Student: A helical glutamate stands out among the alanines and prolines at this site on an EAL domain-containing protein from the Enterobacter cloacae complex.

The target is: MSKAEQRHLHATLVRLKEAGWQIWLDDLTRELAEAFARLALPLDGVKIDRSALRERAPLAPFVQEVRAGIAQSILIEGIENSRDLARARTSGAQSGQGFLWPESRTDARVTL

The starting antibody Fv is: VH: EVQLQQSGAELVKPGASVKLSCTASGFTFTTNTMHWVKQRPEKGLEWIGRILVKWGETKYDPKFQDKATITADTSSNTAYLQLSSLTSEDTAVYYCAGGFFYRLSYWGQGTTLTVSS VL: DIQMTQSPASLSASVGETVTITCRASGNVHGLLAWYQQKQGKSPQLLVYNANKLGDGVPSRFSGSGSGTQYSLKINSLQPEDFGSYYCQHSYNEPITFGGGTKLEIK

Backbone model:
């Protein structure tokens, strides 16, 4: 993305925030975290991609990296069982989302 | 291209306070974490704490919690370390360091602090 | 708090030799470990982060390895400019801590 495109995106997001919108980045992966931090976007929150729960790497340090450089409101996606929920609860994220209750087939959001 | 320029050497008396500075250039200051590290010849490197420049949020090693205060001024791209109630144990070189969270990619030249009667 | 124990505390080696410096953490740091080089009278410089990734401009004769609580820095074909002190650092949780250092002297 060119520097001119980055400045245009920035200005657009600022205008949306001034109009009262909350701006969230979806599907953030570990690989993209530093790149998004360098963009310095005026984000209100981030949804961390389900791949983070699938990787061996610890979730809490990654959440802290995202909070350090990207946004302070963090949601963990892809919570599908009690083990996933336990990892998300100790990560420092504020909320989580997933199909924790398979009998309902309903994607559920939980406060962590 | 990235530079962290630290303030000059300090000679101070026990009981005083001092404020050390670290001015950044060549990167976007607000997207970095700024760290302070103490070095005494016999003790190696000791992490004092850091500030998340974007948010102004600080964390400290517990043994520096009542000794050190870290601040940042985004208008001047400068991080500060204030040390209070100085004793001879505070005589050291103090480094600032910066980077993506806990990756200390850039280091200042160090500031020598001498606490002596 | 996680404490880092480096060994050896000092090491002498000849140019061209291969040396290994080790770092043990008192708890699992999950590969969140960096290595720094400090030459006499200079600031530290990042060599390795995330256990095995080289910092920008670091020569390929340096390599990091390890997992869990045990990590190593290897310097192949030692050069005169490699003289100095080496420190490991974990970043798994706060406070982050450094190892006690290894002083590398060239014979």
């Amino acid at each position: 993305m060119s520097k001119a495109e980055q400045r245009h995106l920035h200005a657009t997001l600022v205008r949306l925030k001034e109009a009262g919108w909350q701006i969230w980045l979806d599907d953030l992966t570990r690989e993209l975290a530093e790149a998004f931090a360098r963009l310095a976007l005026p984000l209100d929150g981030v949804k961390i991609d389900r791949s983070a729960l699938r990787e061996r790497a610890p979730l809490a340090p990654f959440v802290q990296e995202v909070r350090a450089g990207i946004a302070q409101s963090i949601l963990i996606e892809g919570i599908e069982n009690s083990r996933d929920l336990a990892r998300a609860r100790t990560s420092g994220a504020q909320s989580g989302q997933g199909f924790l209750w398979p009998e309902s087939r309903t994607d559920a959001r939980v406060t962590l | 291209e990235v530079q962290l320029q630290q303030s000059g050497a300090e000679l101070v008396k026990p009981g005083a306070s001092v404020k050390l500075s670290c001015t950044a250039s060549g990167f976007t200051f607000t997207t970095n974490t700024m760290h302070w590290v103490k070095q005494r010849p016999e003790k190696g490197l000791e992490w004092i704490g850091r500030i998340l420049v974007k948010w102004g949020e600080t964390k400290y090693d517990p043994k520096f919690q009542d000794k050190a205060t870290i601040t940042a001024d985004t208008s001047s791209n400068t991080a500060y370390l204030q040390l209070s109630s100085l004793t001879s144990e505070d005589t050291a070189v103090y480094y600032c360091a910066g980077g993506f969270f806990y990756r200390l990619s850039y280091w200042g030249q160090g500031t020598t602090l001498t606490v002596s009667s | 708090d996680i404490q880092m124990t480096q060994s050896p505390a000092s090491l002498s080696a000849s140019v061209g030799e291969t040396v290994t410096i080790t770092c043990r953490a008192s708890g699992n740091v999950h590969g969140l470990l960096a290595w720094y080089q400090q030459k006499q009278g200079k600031s530290p410089q990042l060599l390795v982060y995330n256990a095995n990734k080289l910092g920008d401009g670091v020569p390929s004769r340096f390599s990091g390895s390890g997992s869990g609580t045990q990590y190593s820095l290897k310097i192949n074909s030692l050069q005169p400019e490699d003289f100095g002190s080496y420190y490991c650092q974990h970043s798994y949780n706060e406070p982050i801590t450094f190892g006690g250092g290894t002083k590398l002297e060239i014979k």

Tutor: That is E65. Numbering runs sequentially along each chain, with antibody residues marked heavy or light and target residues unmarked. Every structure and outcome here comes from prediction rather than measurement.

Student: Heavy K54 hydrogen-bonds to the L41 and I70 backbones, and heavy R103 forms a salt bridge with E34. Would heavy K54->R with R103->K disrupt binding?

Tutor: No, it enhances predicted binding and becomes the reference, the design we build on. Heavy R54 keeps the I70 bond, heavy K103 keeps the bridge while pressing against E34, and heavy E57 now pairs with R67. Better charge pairing may help, though neither change is isolated.

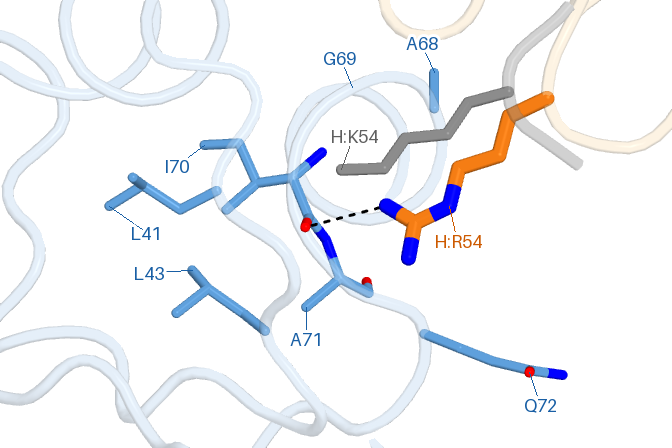
Heavy K54->R near L41 and I70, with the old side chain gray, the new orange and the target blue. Each close-up shows one of several predicted models, with close polar atoms joined by dashes; the text counts only contacts that most of the models share.

Student: Heavy K103 pairs with E34, and light H30 rests on P58. Will heavy K103->M with light H30->Q let the binder engage more strongly?

Tutor: No, far less strongly in the prediction. The variant cannot be placed reliably, so its contacts are unknown. Losing the positive charge or the ring could be responsible.

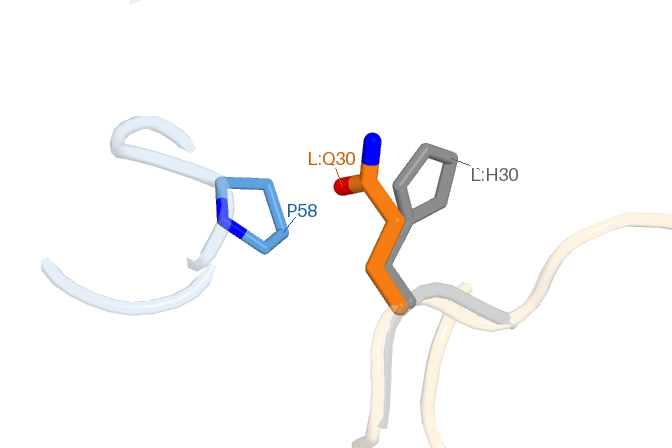
Light H30->Q beside P58, laid onto the reference pose.

Student: Heavy L52 touches A68, heavy W55 meets Q72 and the R67 backbone, and heavy F101 covers Q64, E65 and A68. Are heavy L52->T, W55->L and F101->M predicted to strengthen or weaken binding?

Tutor: Neither; predicted binding stays about the same, and the reference stands. Heavy T52 reaches A68, heavy L55 meets R67 and Q72, and heavy M101 retains Q64 and E65. The smaller side chains apparently cover enough surface.

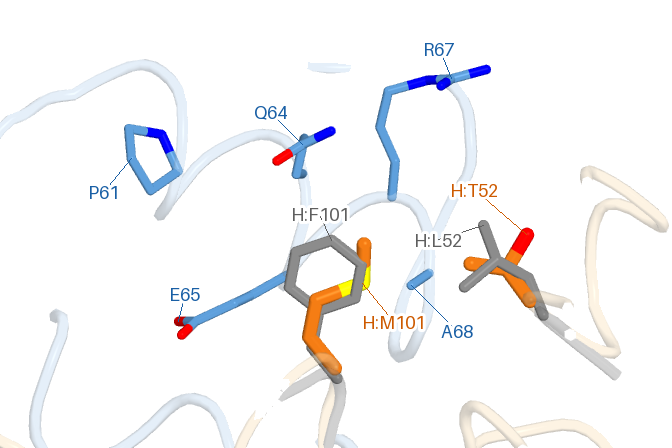
Heavy F101->M and L52->T around Q64, E65 and A68.

Student: Heavy R54 bonds to the I70 backbone, light H30 touches P58, and light Y92 spans P58 and P61. Would heavy R54->I with light H30->I and Y92->V disrupt binding?

Tutor: Yes, predicted binding is severely disrupted, and no dependable arrangement emerges. Isoleucine's side chain cannot donate that hydrogen bond, though removing both rings may also matter.

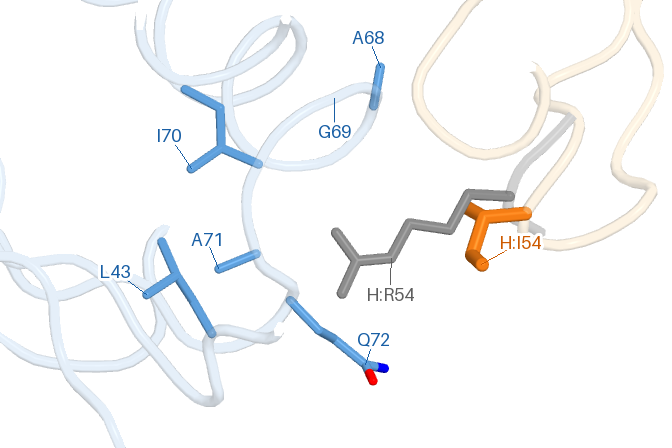
Heavy R54->I near I70, superimposed on the reference pose.

Student: Heavy T31 bonds to the A37 backbone and touches A40 and G69, while heavy T58 and G99 lack stable contacts. Will heavy T31->I, T58->A and G99->Q make engagement stronger?

Tutor: Yes, stronger as modelled, and this becomes the reference. The pose shifts: heavy Q99 hydrogen-bonds to E65, heavy I31 keeps A40, and heavy A58 stays uninvolved. Heavy R50 gains a bond to Q64, and heavy R54 one to the L41 backbone. These bonds plausibly help, but no single change can take the credit.

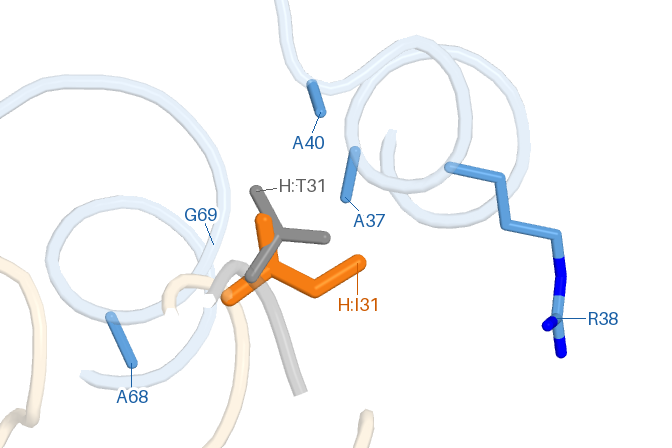
Heavy T31->I beside A37, A40 and G69.

Student: Heavy I31 sits on A40, and light S91 grazes P61. Should heavy I31->V with light S91->A strengthen or weaken binding?

Tutor: Neither, by prediction. Heavy V31 touches A40 and G69, and light A91 still skims P61. Either branched hydrophobe seems to suit these small target residues.

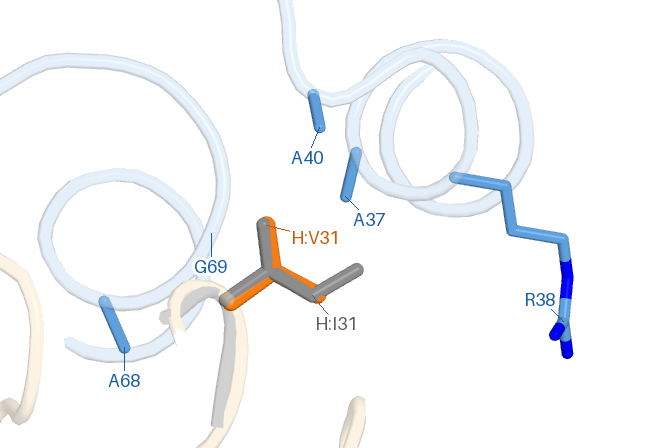
Heavy I31->V near A40 and G69.

Student: Light Y92 lies against P58, and light E94 hydrogen-bonds to Q64. Would light Y92->L with E94->Y disrupt binding?

Tutor: No, modelled binding looks undisturbed. Light L92 keeps P58, while light Y94 only brushes Q64. That bond may be dispensable, or offset by heavy L52 settling against Q64.

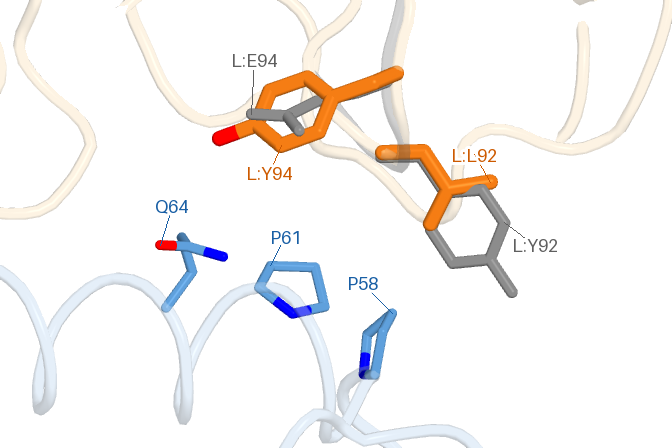
Light Y92->L and E94->Y with P58, P61 and Q64.

Student: Heavy R50 also bonds to Q64. Will heavy R50->Y, with light Y92->F at the P58 contact, tighten engagement?

Tutor: No, it is computed to be about as strong. Heavy Y50 bonds to Q64, although light E94 no longer does, and light F92 covers P58 and P61. Tyrosine can apparently replace arginine as a hydrogen-bond partner here.

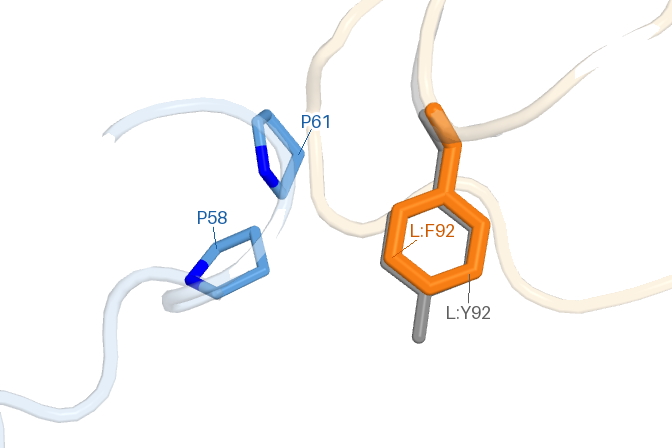
Light Y92->F beside P58 and P61.

Student: Heavy F101 now lies across A33, E34, A37 and E65, its backbone bonding to E65. Light E94 holds Q64. Is heavy F101->L with light E94->D predicted to strengthen or weaken binding?

Tutor: It is predicted to weaken it. Heavy L101 retains only E34 and the backbone bond, and light D94 loses Q64. Leucine probably covers the alanine-rich helix face less well than a broad ring, though the shorter acid may contribute.

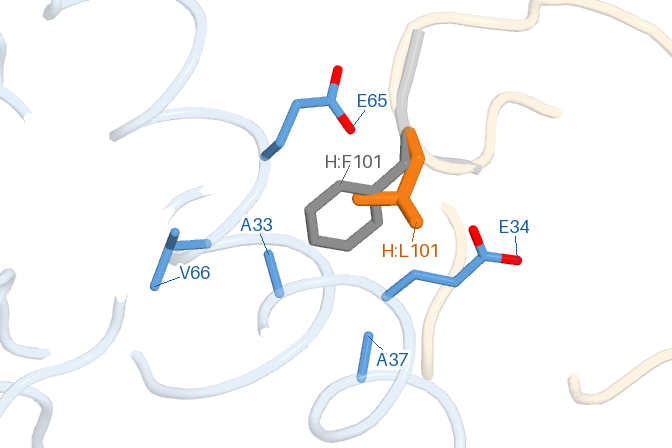
Heavy F101->L among A33, E34, A37 and E65.

Student: Heavy N32 skims A68, and light Y92 contacts P58. Would heavy N32->T with light Y92->I disrupt binding?

Tutor: No, predicted binding holds steady. Heavy T32 remains marginal, and light I92 keeps P58, suggesting that this proline accepts various nonpolar partners.

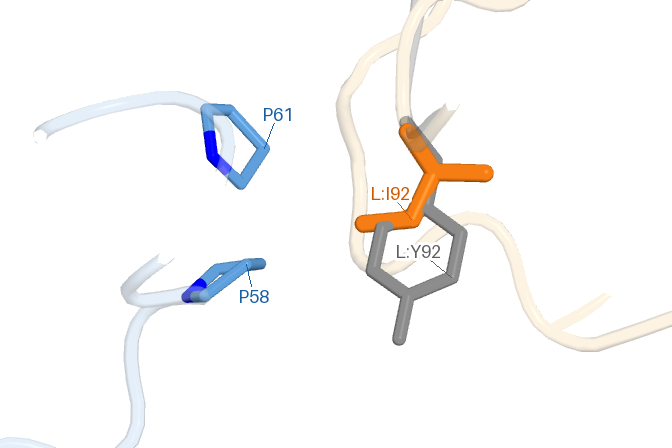
Light Y92->I near P58 and P61.

Student: Heavy T30 brushes A68, and heavy L52 rests against it. Will heavy T30->I with L52->R give stronger engagement this round?

Tutor: No, about the same is expected. Heavy I30 grazes A40 and A68. Heavy R52 keeps A68 and bonds to Q64, but lies against the similarly charged R67. Other bonds to Q64 and I70 disappear, so gains and losses may cancel.

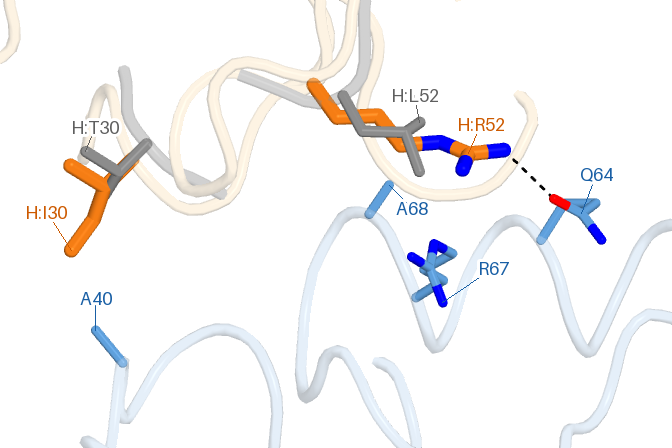
Heavy L52->R and T30->I with A40, Q64, R67 and A68.

Student: Heavy R54 bonds to the L41 and I70 backbones. Heavy F101 covers the A37 patch, heavy Y102 covers P61, and both hold E65. Should heavy R54->V, F101->T and Y102->A strengthen or weaken binding?

Tutor: They are predicted to weaken it greatly, leaving no trustworthy placement. Removing both rings and arginine's hydrogen bonds together probably strips away too much interface.

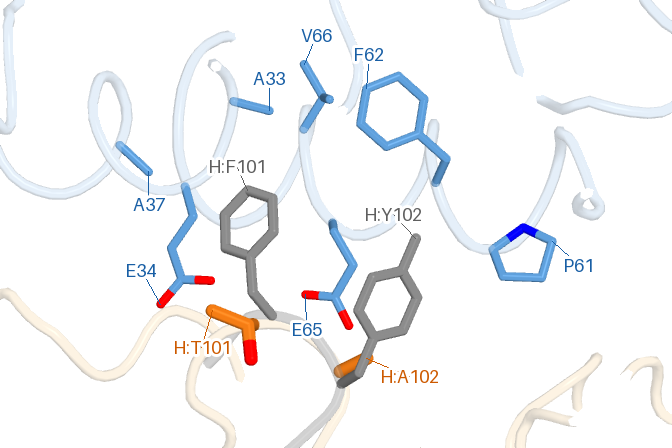
Heavy F101->T and Y102->A near A37, P61 and E65, overlaid on the reference pose.

Student: Would heavy R54->T and light E94->L, replacing the partners of those backbones and of Q64, disrupt binding?

Tutor: Yes, predicted binding suffers. Neither new residue keeps a stable contact, and heavy R50 loses Q64. Since an earlier round tolerates replacing light E94, the likelier cause is threonine being too short to reach the backbones.

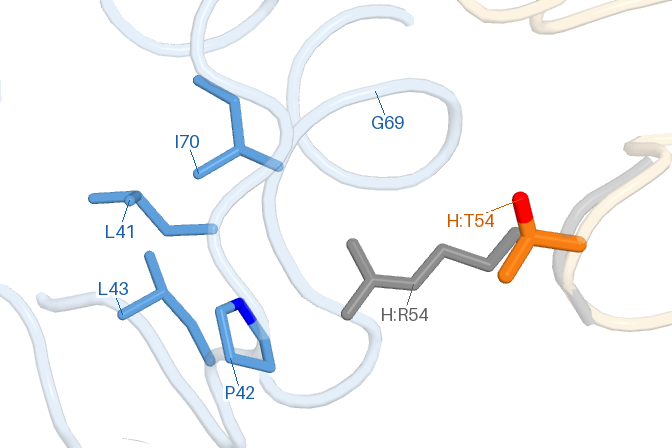
Heavy R54->T near L41 and I70.

Student: Heavy R50 bonds to Q64, and heavy K103 now sits near the positive R38. Will heavy R50->W with K103->Y let the binder engage more strongly?

Tutor: No, less strongly as computed. Heavy W50 leans on Q64 without a hydrogen bond, light E94 loses its bond too, and heavy Y103 finds no lasting partner. Those bonds vanish harmlessly in another round, so the contacts don't fully explain this.

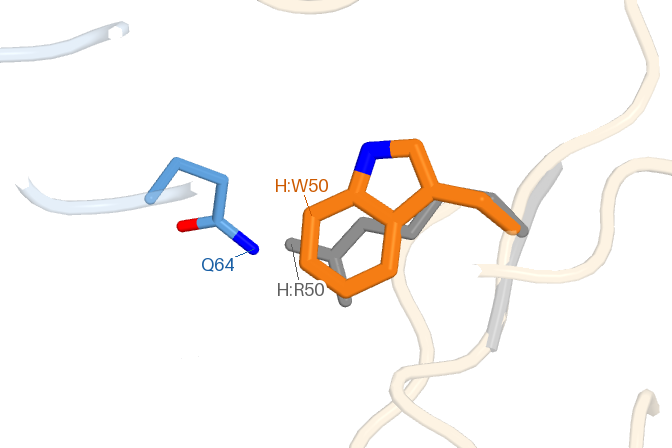
Heavy R50->W beside Q64.

Student: Heavy E57 forms a salt bridge with R67, and light S91 skims P61. Is heavy E57->D with light S91->T expected to strengthen or weaken binding?

Tutor: Neither; predicted binding is similar. Both positions lose contact, while heavy W55 gains packing against R67 and light Y92 against P61, which may compensate.

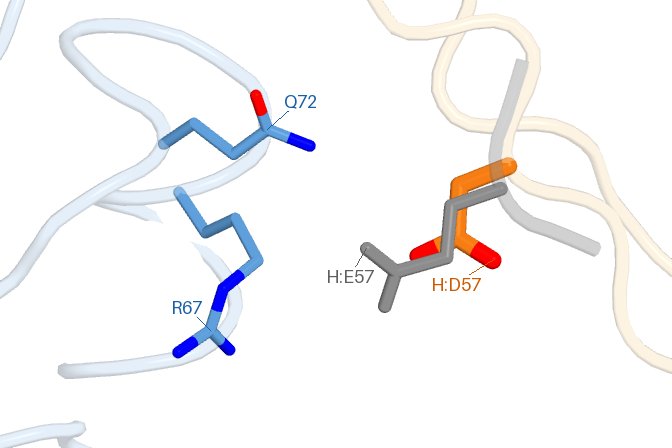
Heavy E57->D near R67 and Q72.

Student: Heavy Y102 lies against P61 and E65, its backbone bonding to E65, and light H30 meets P58. Would heavy Y102->F with light H30->Y disrupt binding?

Tutor: No, it looks undisturbed in the prediction. All those contacts persist, so the heavy Y102 hydroxyl appears unnecessary.

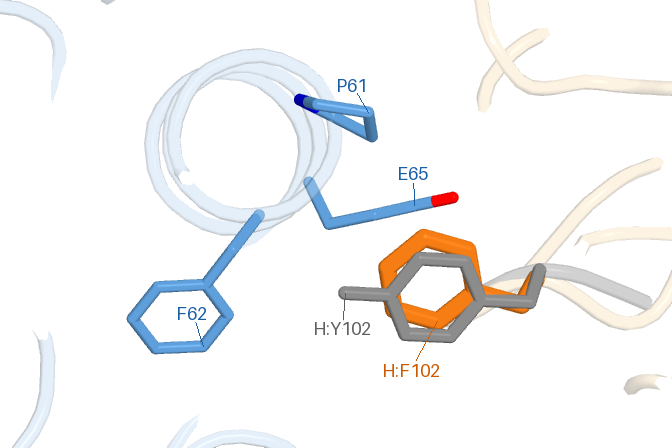
Heavy Y102->F with P61, F62 and E65.

Student: Heavy R50 holds Q64, heavy Y102 covers P61 and E65, and light S91 grazes P61. Will heavy R50->P and Y102->K with light S91->Y strengthen engagement?

Tutor: No, it is predicted to be far weaker. Heavy P50 and light Y91 make no stable contact, and heavy K102 keeps E65 but loses P61. Heavy Q99 and F101 lose their E65 bonds. The missing ring may unsettle that loop, although proline or added bulk could also distort the site.

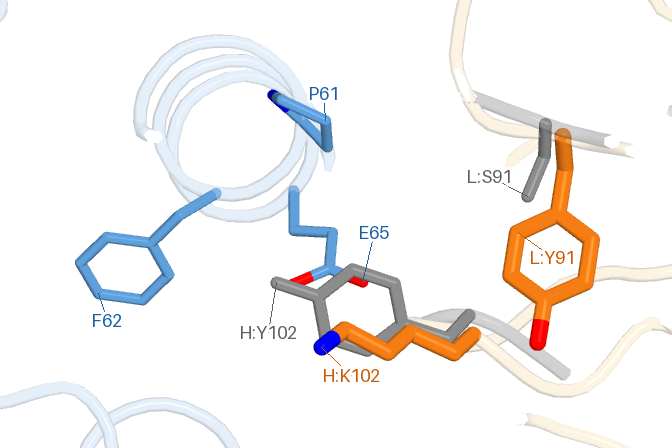
Heavy Y102->K and light S91->Y around P61, F62 and E65.

Student: Which design comes out best overall?

Tutor: The one carrying heavy T31->I, K54->R, T58->A, G99->Q and R103->K, which is predicted to bind better than the start: VH: EVQLQQSGAELVKPGASVKLSCTASGFTFTINTMHWVKQRPEKGLEWIGRILVRWGEAKYDPKFQDKATITADTSSNTAYLQLSSLTSEDTAVYYCAGQFFYKLSYWGQGTTLTVSS VL: DIQMTQSPASLSASVGETVTITCRASGNVHGLLAWYQQKQGKSPQLLVYNANKLGDGVPSRFSGSGSGTQYSLKINSLQPEDFGSYYCQHSYNEPITFGGGTKLEIK

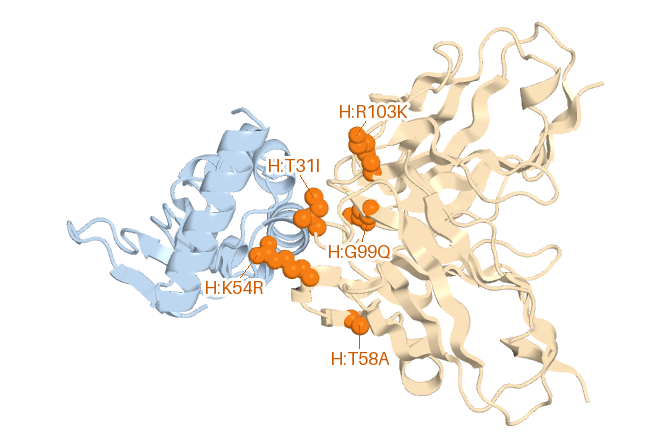
The final complex, with the target pale blue, the binder pale orange and changed side chains as orange spheres.

Student: So what does this target want from a binder?

Tutor: The predictions favor a loop that surrounds E65 with hydrogen bonds, from glutamine at heavy 99 and the backbones of heavy 101 and 102. They favor aromatic rings at those last two positions, covering the A33 to A37 helix face and P61, and a long, positive donor at heavy 54 to reach the L41 and I70 backbones.

Elsewhere they allow more freedom: isoleucine or valine at heavy 31, arginine or tyrosine at heavy 50, and assorted hydrophobes at light 92. They discourage short side chains at heavy 54, dropping the ring at heavy 102, leucine or threonine at heavy 101, and neutral replacements at heavy 103, although each warning rests on changes made in combination.